Substitutions in a minibinder against a bacterial cyclophilin-like domain-containing protein

The target is a bacterial cyclophilin-like domain-containing protein.

Target sequence: MKIRFIFDDQTVTGTLPDNTVTQDFVSLLPLTFKLDDYASTEKIAYLPRKLSVEDMPDGTSACAGDISYYAPWGNLVLFYRDFGYASGLIKLGHLDEGLDMLRSNESLNVTIELAESL

Starting binder sequence: SKKMLKKLKKLMDELAEVFSPYILKKRNNGEDVSEEEKVEIKRAYGIQRAYPKMLHLNPSDEEWNKLFKKLGFKDAKDLEKFLKKKIKEFKKKN

Structure prediction before any mutation:
């Protein structure tokens, strides 16, 4: 599945595998919110509800470009630097592009939507 | 010490269970949390992210004490007091 991130100055895509948690995330789309910076490693925004994660690993290591979900707080995470292992971190997919834009302390407005095949 | 570390993990999970609904309630009402609340939320999120990473590394007591001080706490009991206080405060706000 492809999703689109619409920022003020540019639009980028992400690629999600098709599984239970990614289907649940996509069911929330479209979403508009502000991505806030955390620890100069990631951008975060809270989802309108928690995702169903029952079939997912307990945690994972994060790499730059990962689109992840942090289950304890119910937030979307866009990593722009490697973080390492976190319990409760669920990988949703990967950004196809746009890491340079994320590498700042500034908050970013974004609309996230399903990308059409055409 | 081992019991205390497990207790702290349970408290952190409980803290996330009260902060997340509060943030969602504010957003669903078209409101924003206060600037003071933003600082508290960011601190709690950072604690939740840092603590499990250290558990995975199986650190010594000295390394645990360094983490607590880096997070702004005297020791494990000081962190426990903070977590219990914030859980109670934010349960009232929900």
């Amino acid at each position: 599945m492809k999703i689109r991130f619409i920022f003020d100055d540019q639009t980028v895509t992400g690629t999600l595998p098709d599984n239970t948690v990614t289907q649940d995330f996509v069911s929330l789309l479209p979403l508009t919110f502000k991505l806030d910076d955390y620890a100069s490693t990631e951008k975060i925004a809270y989802l309108p509800r928690k995702l169903s994660v029952e079939d997912m690993p307990d945690g994972t290591s994060a790499c730059a470009g990962d689109i992840s979900y942090y289950a304890p707080w119910g937030n979307l995470v866009l990593f722009y630097r490697d973080f390492g292992y976190a319990s409760g971190l669920i990988k949703l997919g990967h950004l196809d592009e746009g890491l340079d834009m994320l590498r700042s302390n500034e908050s970013l407005n974004v609309t996230i939507e399903l990308a059409e095949s055409l | 010490s081992k019991k205390m570390l497990k207790k702290l993990k349970k408290l952190m999970d409980e803290l996330a269970e009260v902060f997340s609904p509060y943030i969602l309630k504010k957003r669903n009402n078209g409101e924003d949390v206060s600037e003071e609340e933003k600082v508290e939320i960011k601190r709690a999120y950072g604690i939740q992210r840092a603590y499990p990473k250290m558990l995975h590394l199986n650190p010594s007591d000295e390394e645990w004490n360094k983490l607590f001080k880096k997070l702004g706490f005297k020791d494990a009991k000081d962190l426990e007091k903070f977590l219990k206080k914030k859980i109670k405060e934010f349960k009232k706000k929900n």

Every structure and binding outcome described here is a computed prediction, and none comes from measurement.

Round 1. P52→D, in binder helix 2, greatly improves predicted binding over the starting design. The proline only grazes target S87, whereas the aspartate rests against it, forms a main-chain hydrogen bond with its backbone, and hydrogen bonds to target Y70. Binder R27 gains a salt bridge to target D36 and binder Q48 a hydrogen bond to target W73, while some packing against target Y70, P72 and W73 is lost. The benefit probably comes from a short polar side chain that can engage Y70 while the backbones meet. This variant becomes the parent, the design on which further substitutions are made.

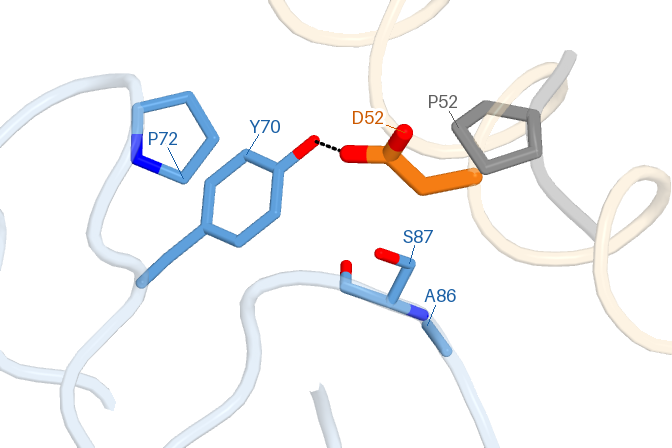
Binder P52→D, with the old side chain in gray, the new one in orange, and target Y70, P72, A86 and S87 in blue. In every panel, a dashed line is a polar contact in that particular model; the text follows the consensus of the predictions, so the two can differ.

Round 2. L24→K in helix 1 and Y45→W in helix 2 together score far below the parent. Binder K24 trades the leucine's packing against target P48 for a hydrogen bond to its backbone. Binder W45 keeps the tyrosine's contacts with target Y38, I44, Y70, W73 and N75, but not its hydrogen bond to E42. Binder K42 gains a bond to the target D37 backbone, while binder S20 and R27 lose their polar links to target W73 and D36. Either the missing hydroxyl or the lost leucine packing could be costly, and neither substitution is kept.

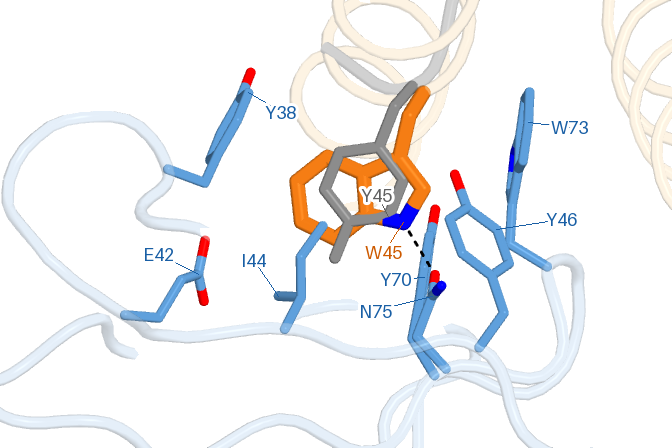
Binder Y45→W among target Y38, E42, I44, Y46, Y70, W73 and N75.

Round 3. With A16→I in helix 1 and Y45→M in helix 2, the modelled interface deteriorates sharply. In the parent, both binder residues touch target W73, and Y45 also lies among other aromatic and aliphatic side chains while hydrogen bonding to target E42 and N75. The variant cannot be placed reliably on the target, so its contacts are unknown. Methionine lacks the ring and hydroxyl, and isoleucine may crowd W73, but their effects cannot be separated. The parent is retained.

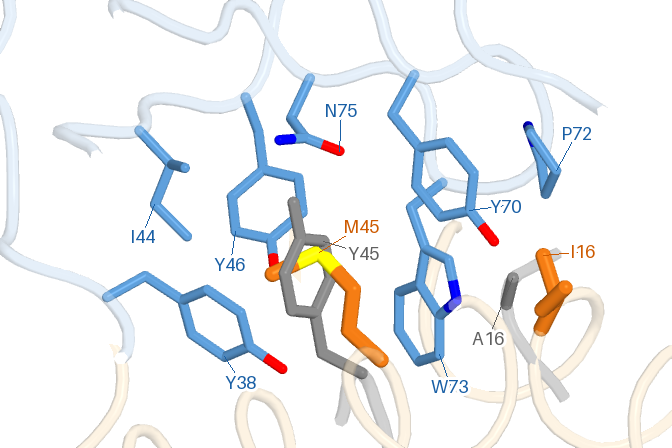
Binder Y45→M and A16→I, with target Y38, I44, Y46, Y70, P72, W73 and N75.

Round 4. F19→V in helix 1 and K53→S in helix 2 give a much better predicted binder. Valine preserves the phenylalanine's contact with target W73. Serine gives up the lysine's packing and backbone hydrogen bond at target F83, and only skims F83, Y85 and A86. Binder R27 leaves target D36 to lie against F33 and hydrogen bond to the Y46 backbone. Smaller side chains may let the helices settle more favorably, although neither substitution can be credited alone. Both are carried forward.

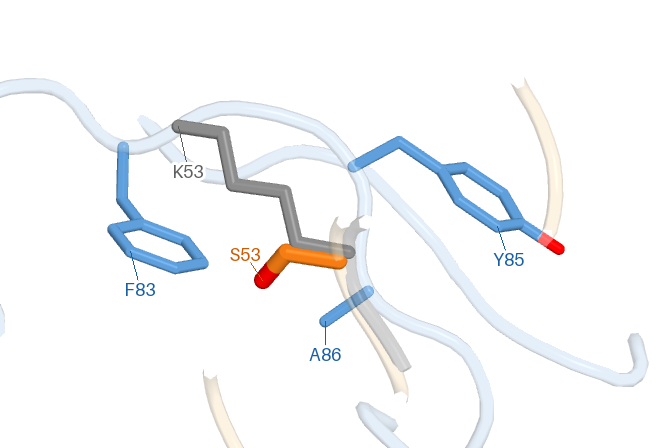
Binder K53→S beside target F83, Y85 and A86.

Round 5. S20→V, in helix 1, scores above the parent. The serine hydrogen bonds to the backbone of target W73, whereas the valine sits against both Y46 and W73 of the target. A salt bridge between binder E17 and target K50 also disappears. Nonpolar contact with these aromatic residues appears to be worth more than the polar interactions given up. The V20 variant becomes the parent.

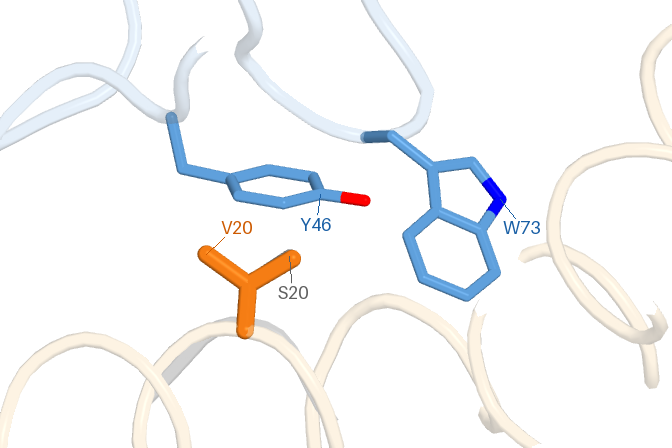
Binder S20→V with target Y46 and W73.

Round 6. D13→V, in helix 1, leaves predicted binding essentially unchanged. The aspartate makes only marginal contact with target P72, and the valine has no consistent partner. The position seems too peripheral for a nonpolar side chain to find a surface to cover, and the parent keeps D13.

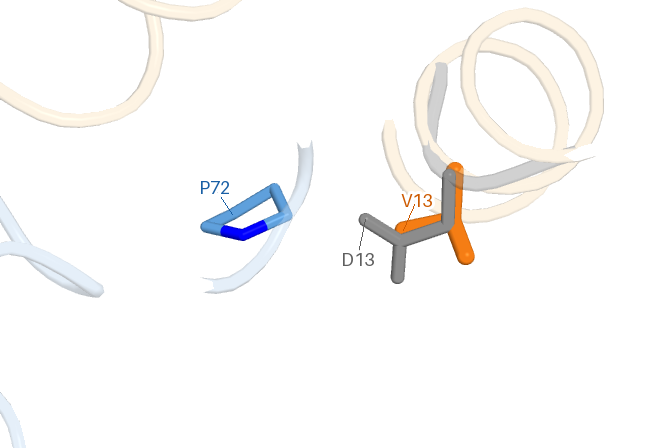
Binder D13→V shown with target P72.

Round 7. G46→N, in helix 2, scores about level with the parent. Glycine scarcely reaches target Y38, while asparagine lies against it and forms a hydrogen bond, and binder R49 also comes into contact with that tyrosine. The added contacts do not explain the flat outcome, though the cost of removing water from an amide may offset them. The substitution is not kept.

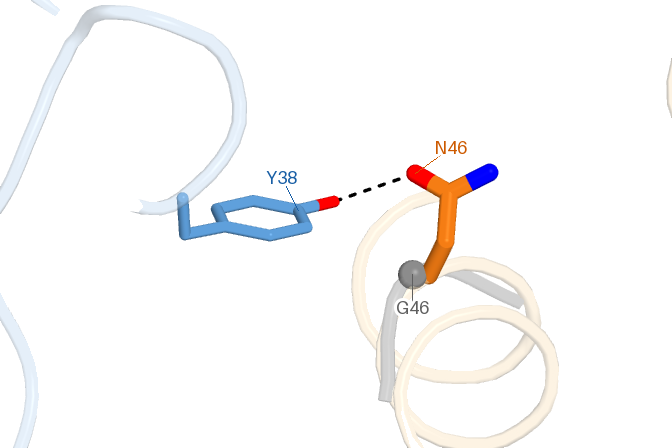
Binder G46→N next to target Y38.

Round 8. K38→L, in helix 2, makes no appreciable difference to predicted binding. The binder lysine lies near another positive charge, target K34. Leucine removes that pairing and only brushes target D36. Any repulsion between the lysines is probably weak, as expected for flexible side chains with access to water. The parent stands.

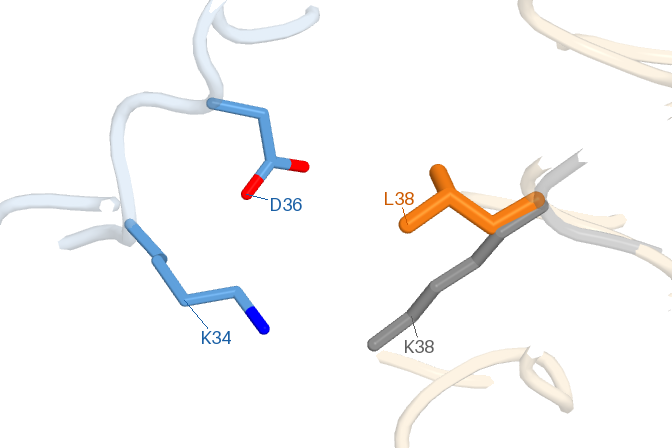
Binder K38→L with target K34 and D36.

Round 9. After H56→L, in helix 2, the modelled interface neither improves nor deteriorates. Histidine and leucine both rest against target Y85, which suggests that this contact needs some side-chain surface but not the polarity or aromatic character of the imidazole. H56 is retained.

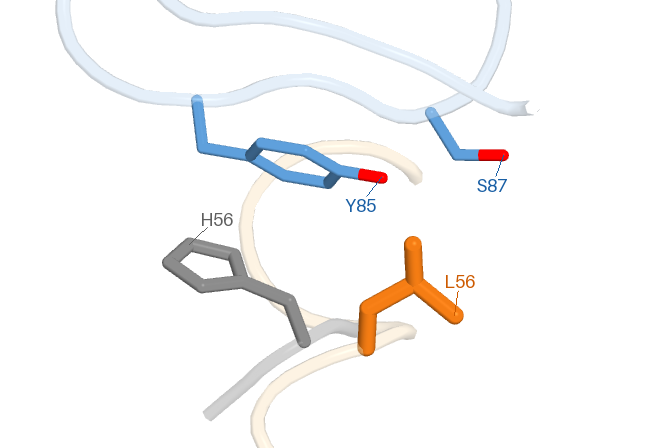
Binder H56→L with target Y85 and S87.

Round 10. R27→E in helix 1 and D52→I in helix 2 strongly reduce predicted binding. Glutamate loses the arginine's hold on target F33 and the Y46 backbone and finds no stable replacement. Isoleucine contacts target A86 and S87 but lacks the aspartate's hydrogen bonds to Y70 and the S87 backbone. Binder V20 also parts from target Y46, and binder Q48 from target Y70 and P72. The pair appears to loosen the attachment of both helices, with the share due to each unresolved. Neither is carried forward.

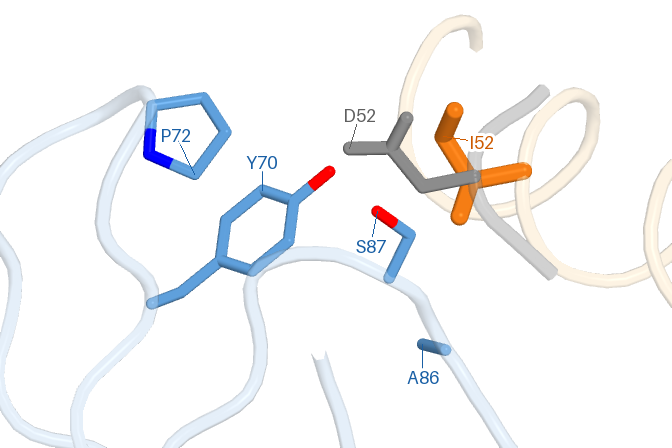
Binder D52→I with target Y70, P72, A86 and S87.

Round 11. D32→E, in the loop after helix 1, and Q48→H, in helix 2, together score on a par with the parent. Glutamate maintains the salt bridge to target K34. Histidine reproduces the glutamine's backbone hydrogen bond to target Y70, its contact with P72 and its hydrogen bond to W73, and adds packing against W73. Both replacements conserve the existing chemistry, which plausibly accounts for the result. The parent is unaltered.

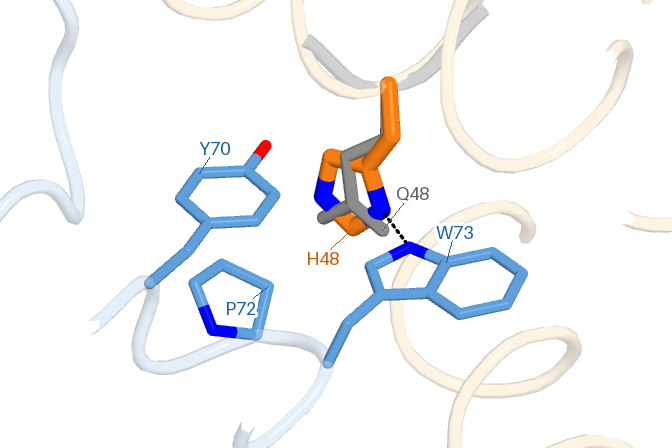
Binder Q48→H beside target Y70, P72 and W73.

Round 12. S53→T, in helix 2, yields a comparable predicted binder. Like serine, threonine makes only glancing contact with target F83, Y85 and A86. The extra methyl group seems to fit without adding useful packing, and S53 stays.

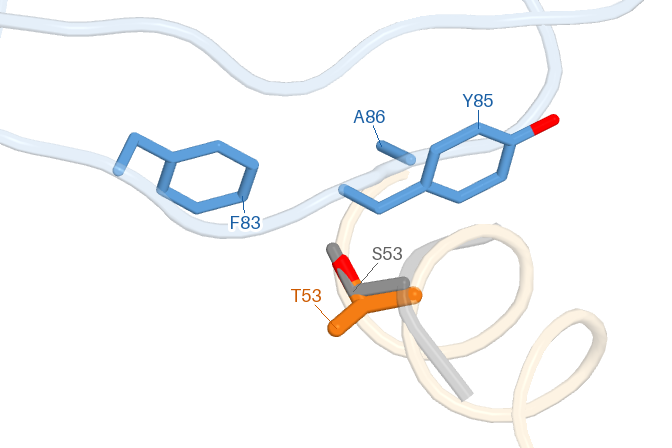
Binder S53→T with target F83, Y85 and A86.

Round 13. With K84→E, in helix 4, predicted binding is about the same. Neither residue makes lasting contact with the target, so the charge reversal probably lies too far from the interface to matter. It is not adopted.

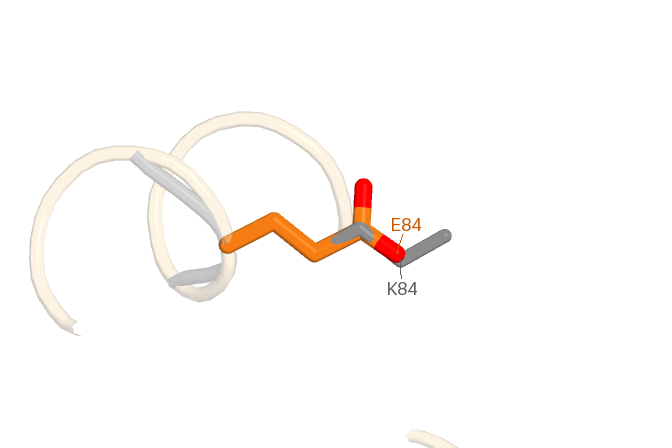
Binder K84→E, with no target residue near enough to be drawn.

Round 14. K38→D, in helix 2, scores close to the parent. The lysine sits near positively charged target K34, and the aspartate instead sits near negatively charged target D36, exchanging one like-charge pairing for another. Since leucine in round 8 avoids both and does no better, charge at this position appears to count for little. The parent keeps K38.

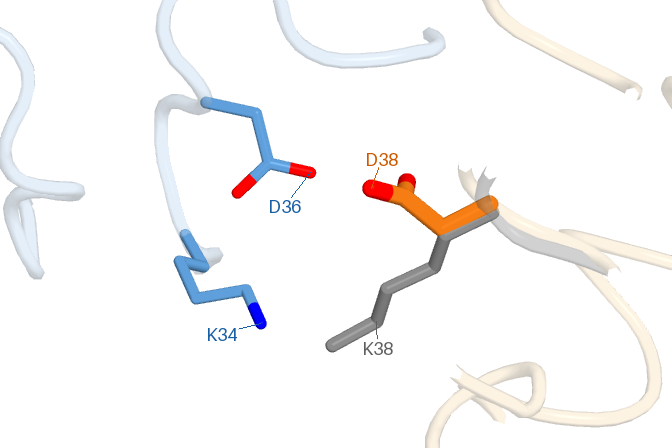
Binder K38→D with target K34 and D36.

Round 15. R49→I, in helix 2, has no clear effect on predicted binding. The arginine's salt bridge to target E42 is lost, but isoleucine keeps the backbone hydrogen bond to target Y70 and the packing against Y70 and F83. The position may therefore contribute mainly through its backbone and the nonpolar part of its side chain. R49 remains in the parent.

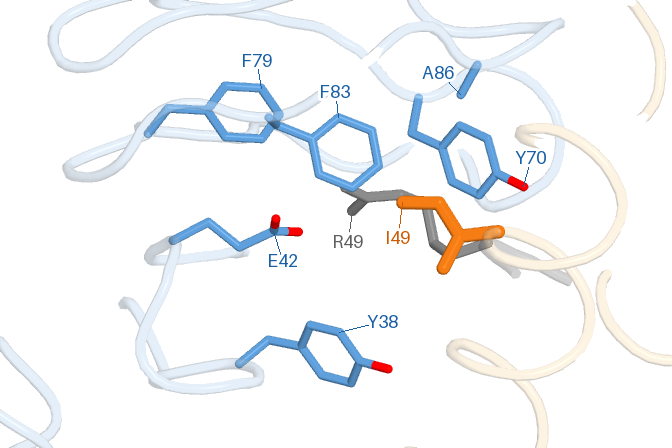
Binder R49→I among target Y38, E42, Y70, F79, F83 and A86.

Round 16. A16→W in helix 1 and S53→Y in helix 2 give a much poorer predicted binder. Where alanine touches only target W73, tryptophan spreads across K50, P72 and W73 and hydrogen bonds to the backbone of the latter two. Tyrosine replaces the serine's faint contacts with packing against target G84. Binder I41 gains contact with target W73, and binder Q48 gains packing against Y70 and W73 but loses its hydrogen bond to W73. Despite the new contacts, one or both large rings may push the helices from their preferred seating. Neither substitution is kept.

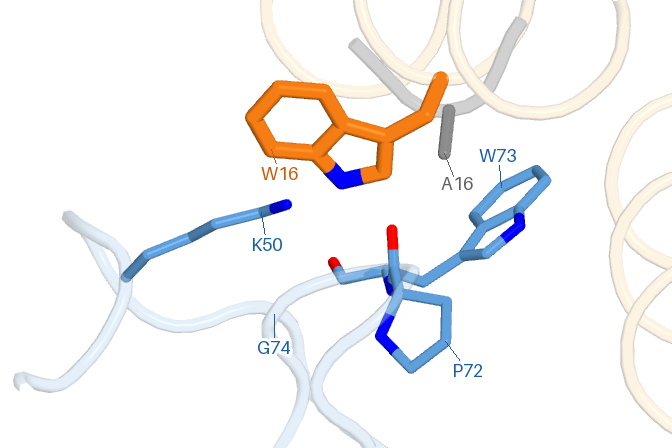
Binder A16→W with target K50, P72, W73 and G74.

Round 17. K42→L, in helix 2, scores much as the parent does. Lysine lies at the fringe of target D37 and Y38, and leucine adds only a similarly light touch on I44. Binder K38 gains a salt bridge to target D36, without evident benefit. The leucine probably buries too little surface to help, and the parent is retained.

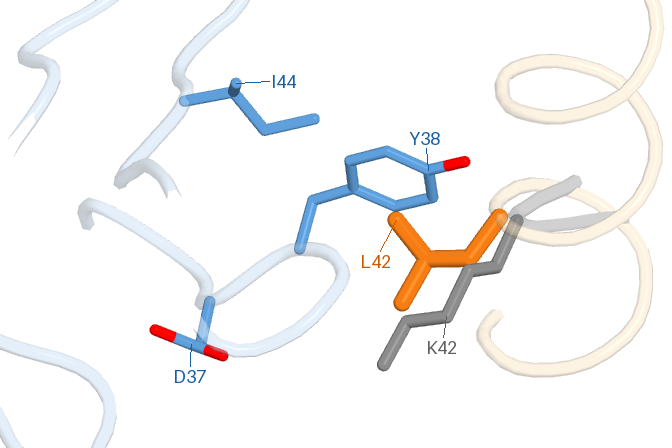
Binder K42→L near target D37, Y38 and I44.

Round 18. Following S53→V, in helix 2, predicted binding holds steady. Valine makes firmer contact with target F83 than serine does, but is not adopted. The similar results for serine, threonine and valine suggest that a compact side chain is sufficient here and that the hydroxyl is dispensable.

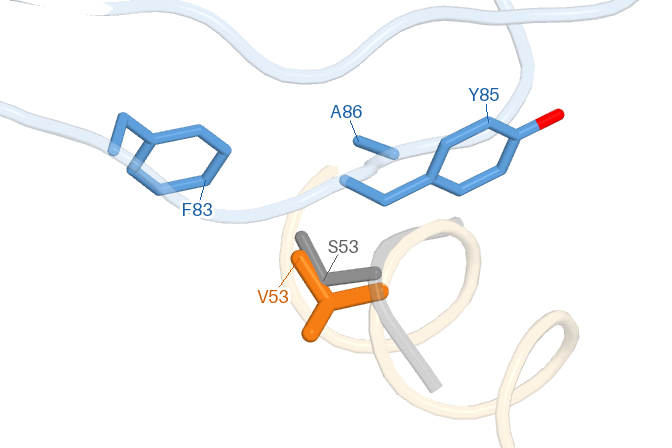
Binder S53→V with target F83, Y85 and A86.

Round 19. K42→E, in helix 2, produces neither a better nor a poorer predicted binder. Glutamate lies against target Y38, whereas lysine only grazes D37 and Y38. With positive, nonpolar and negative side chains all faring alike, this position appears to be a permissive edge of the interface. The parent keeps K42.

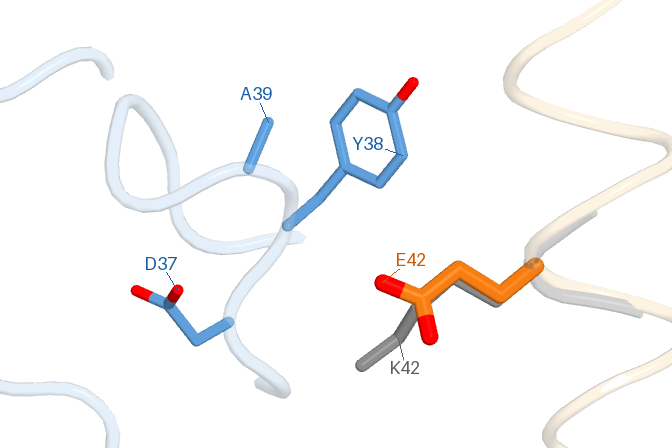
Binder K42→E near target D37, Y38 and A39.

The best design overall is the parent established in round 5, which carries F19→V, S20→V, P52→D and K53→S. It scores far above the starting design, and its interface is predicted with confidence.

Final binder sequence: SKKMLKKLKKLMDELAEVVVPYILKKRNNGEDVSEEEKVEIKRAYGIQRAYDSMLHLNPSDEEWNKLFKKLGFKDAKDLEKFLKKKIKEFKKKN

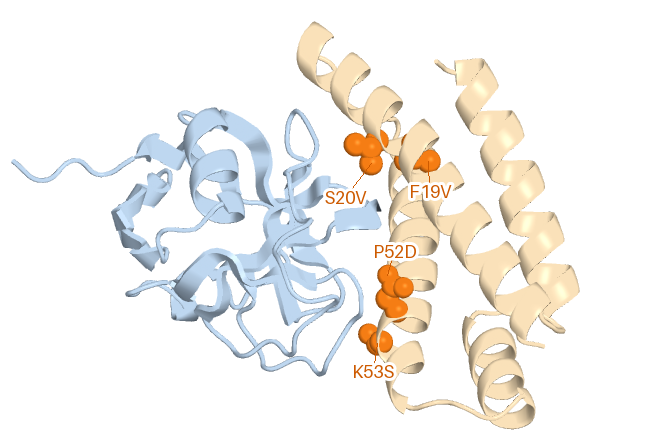
The whole final complex, with the target in pale blue, the binder in pale orange, and side chains that differ from the start as orange spheres.

The predictions favor a binder whose helix 2 engages target Y70 and W73 through both packing and hydrogen bonds. Binder Y45 lies among target Y38, I44, Y70 and W73 and bonds to E42 and N75. Aspartate at binder position 52 bonds to target Y70 and the S87 backbone, and gives the largest predicted gain traceable to a single substitution. Between them, position 48 accepts glutamine or histidine as a hydrogen-bonding partner for target W73, and position 49 accepts arginine or isoleucine against target Y70 and F83. A compact residue suits position 53, and histidine or leucine at 56 covers target Y85.

On helix 1, the predictions favor small nonpolar residues facing target W73, namely A16, V19 and especially V20, which also reaches target Y46. Binder I23 and L24 extend this surface over target Y46 and P48, R27 meets target F33 and the Y46 backbone, and an acidic residue at loop position 32 pairs with target K34. The substitutions tried at binder positions 13, 38, 42, 46 and 84 offer no predicted advantage. The models argue against enlarging A16, placing a bulky ring at 53, or replacing L24, R27, Y45 or D52 with side chains that lose their contacts, with the caveat that each of these warnings rests on paired substitutions.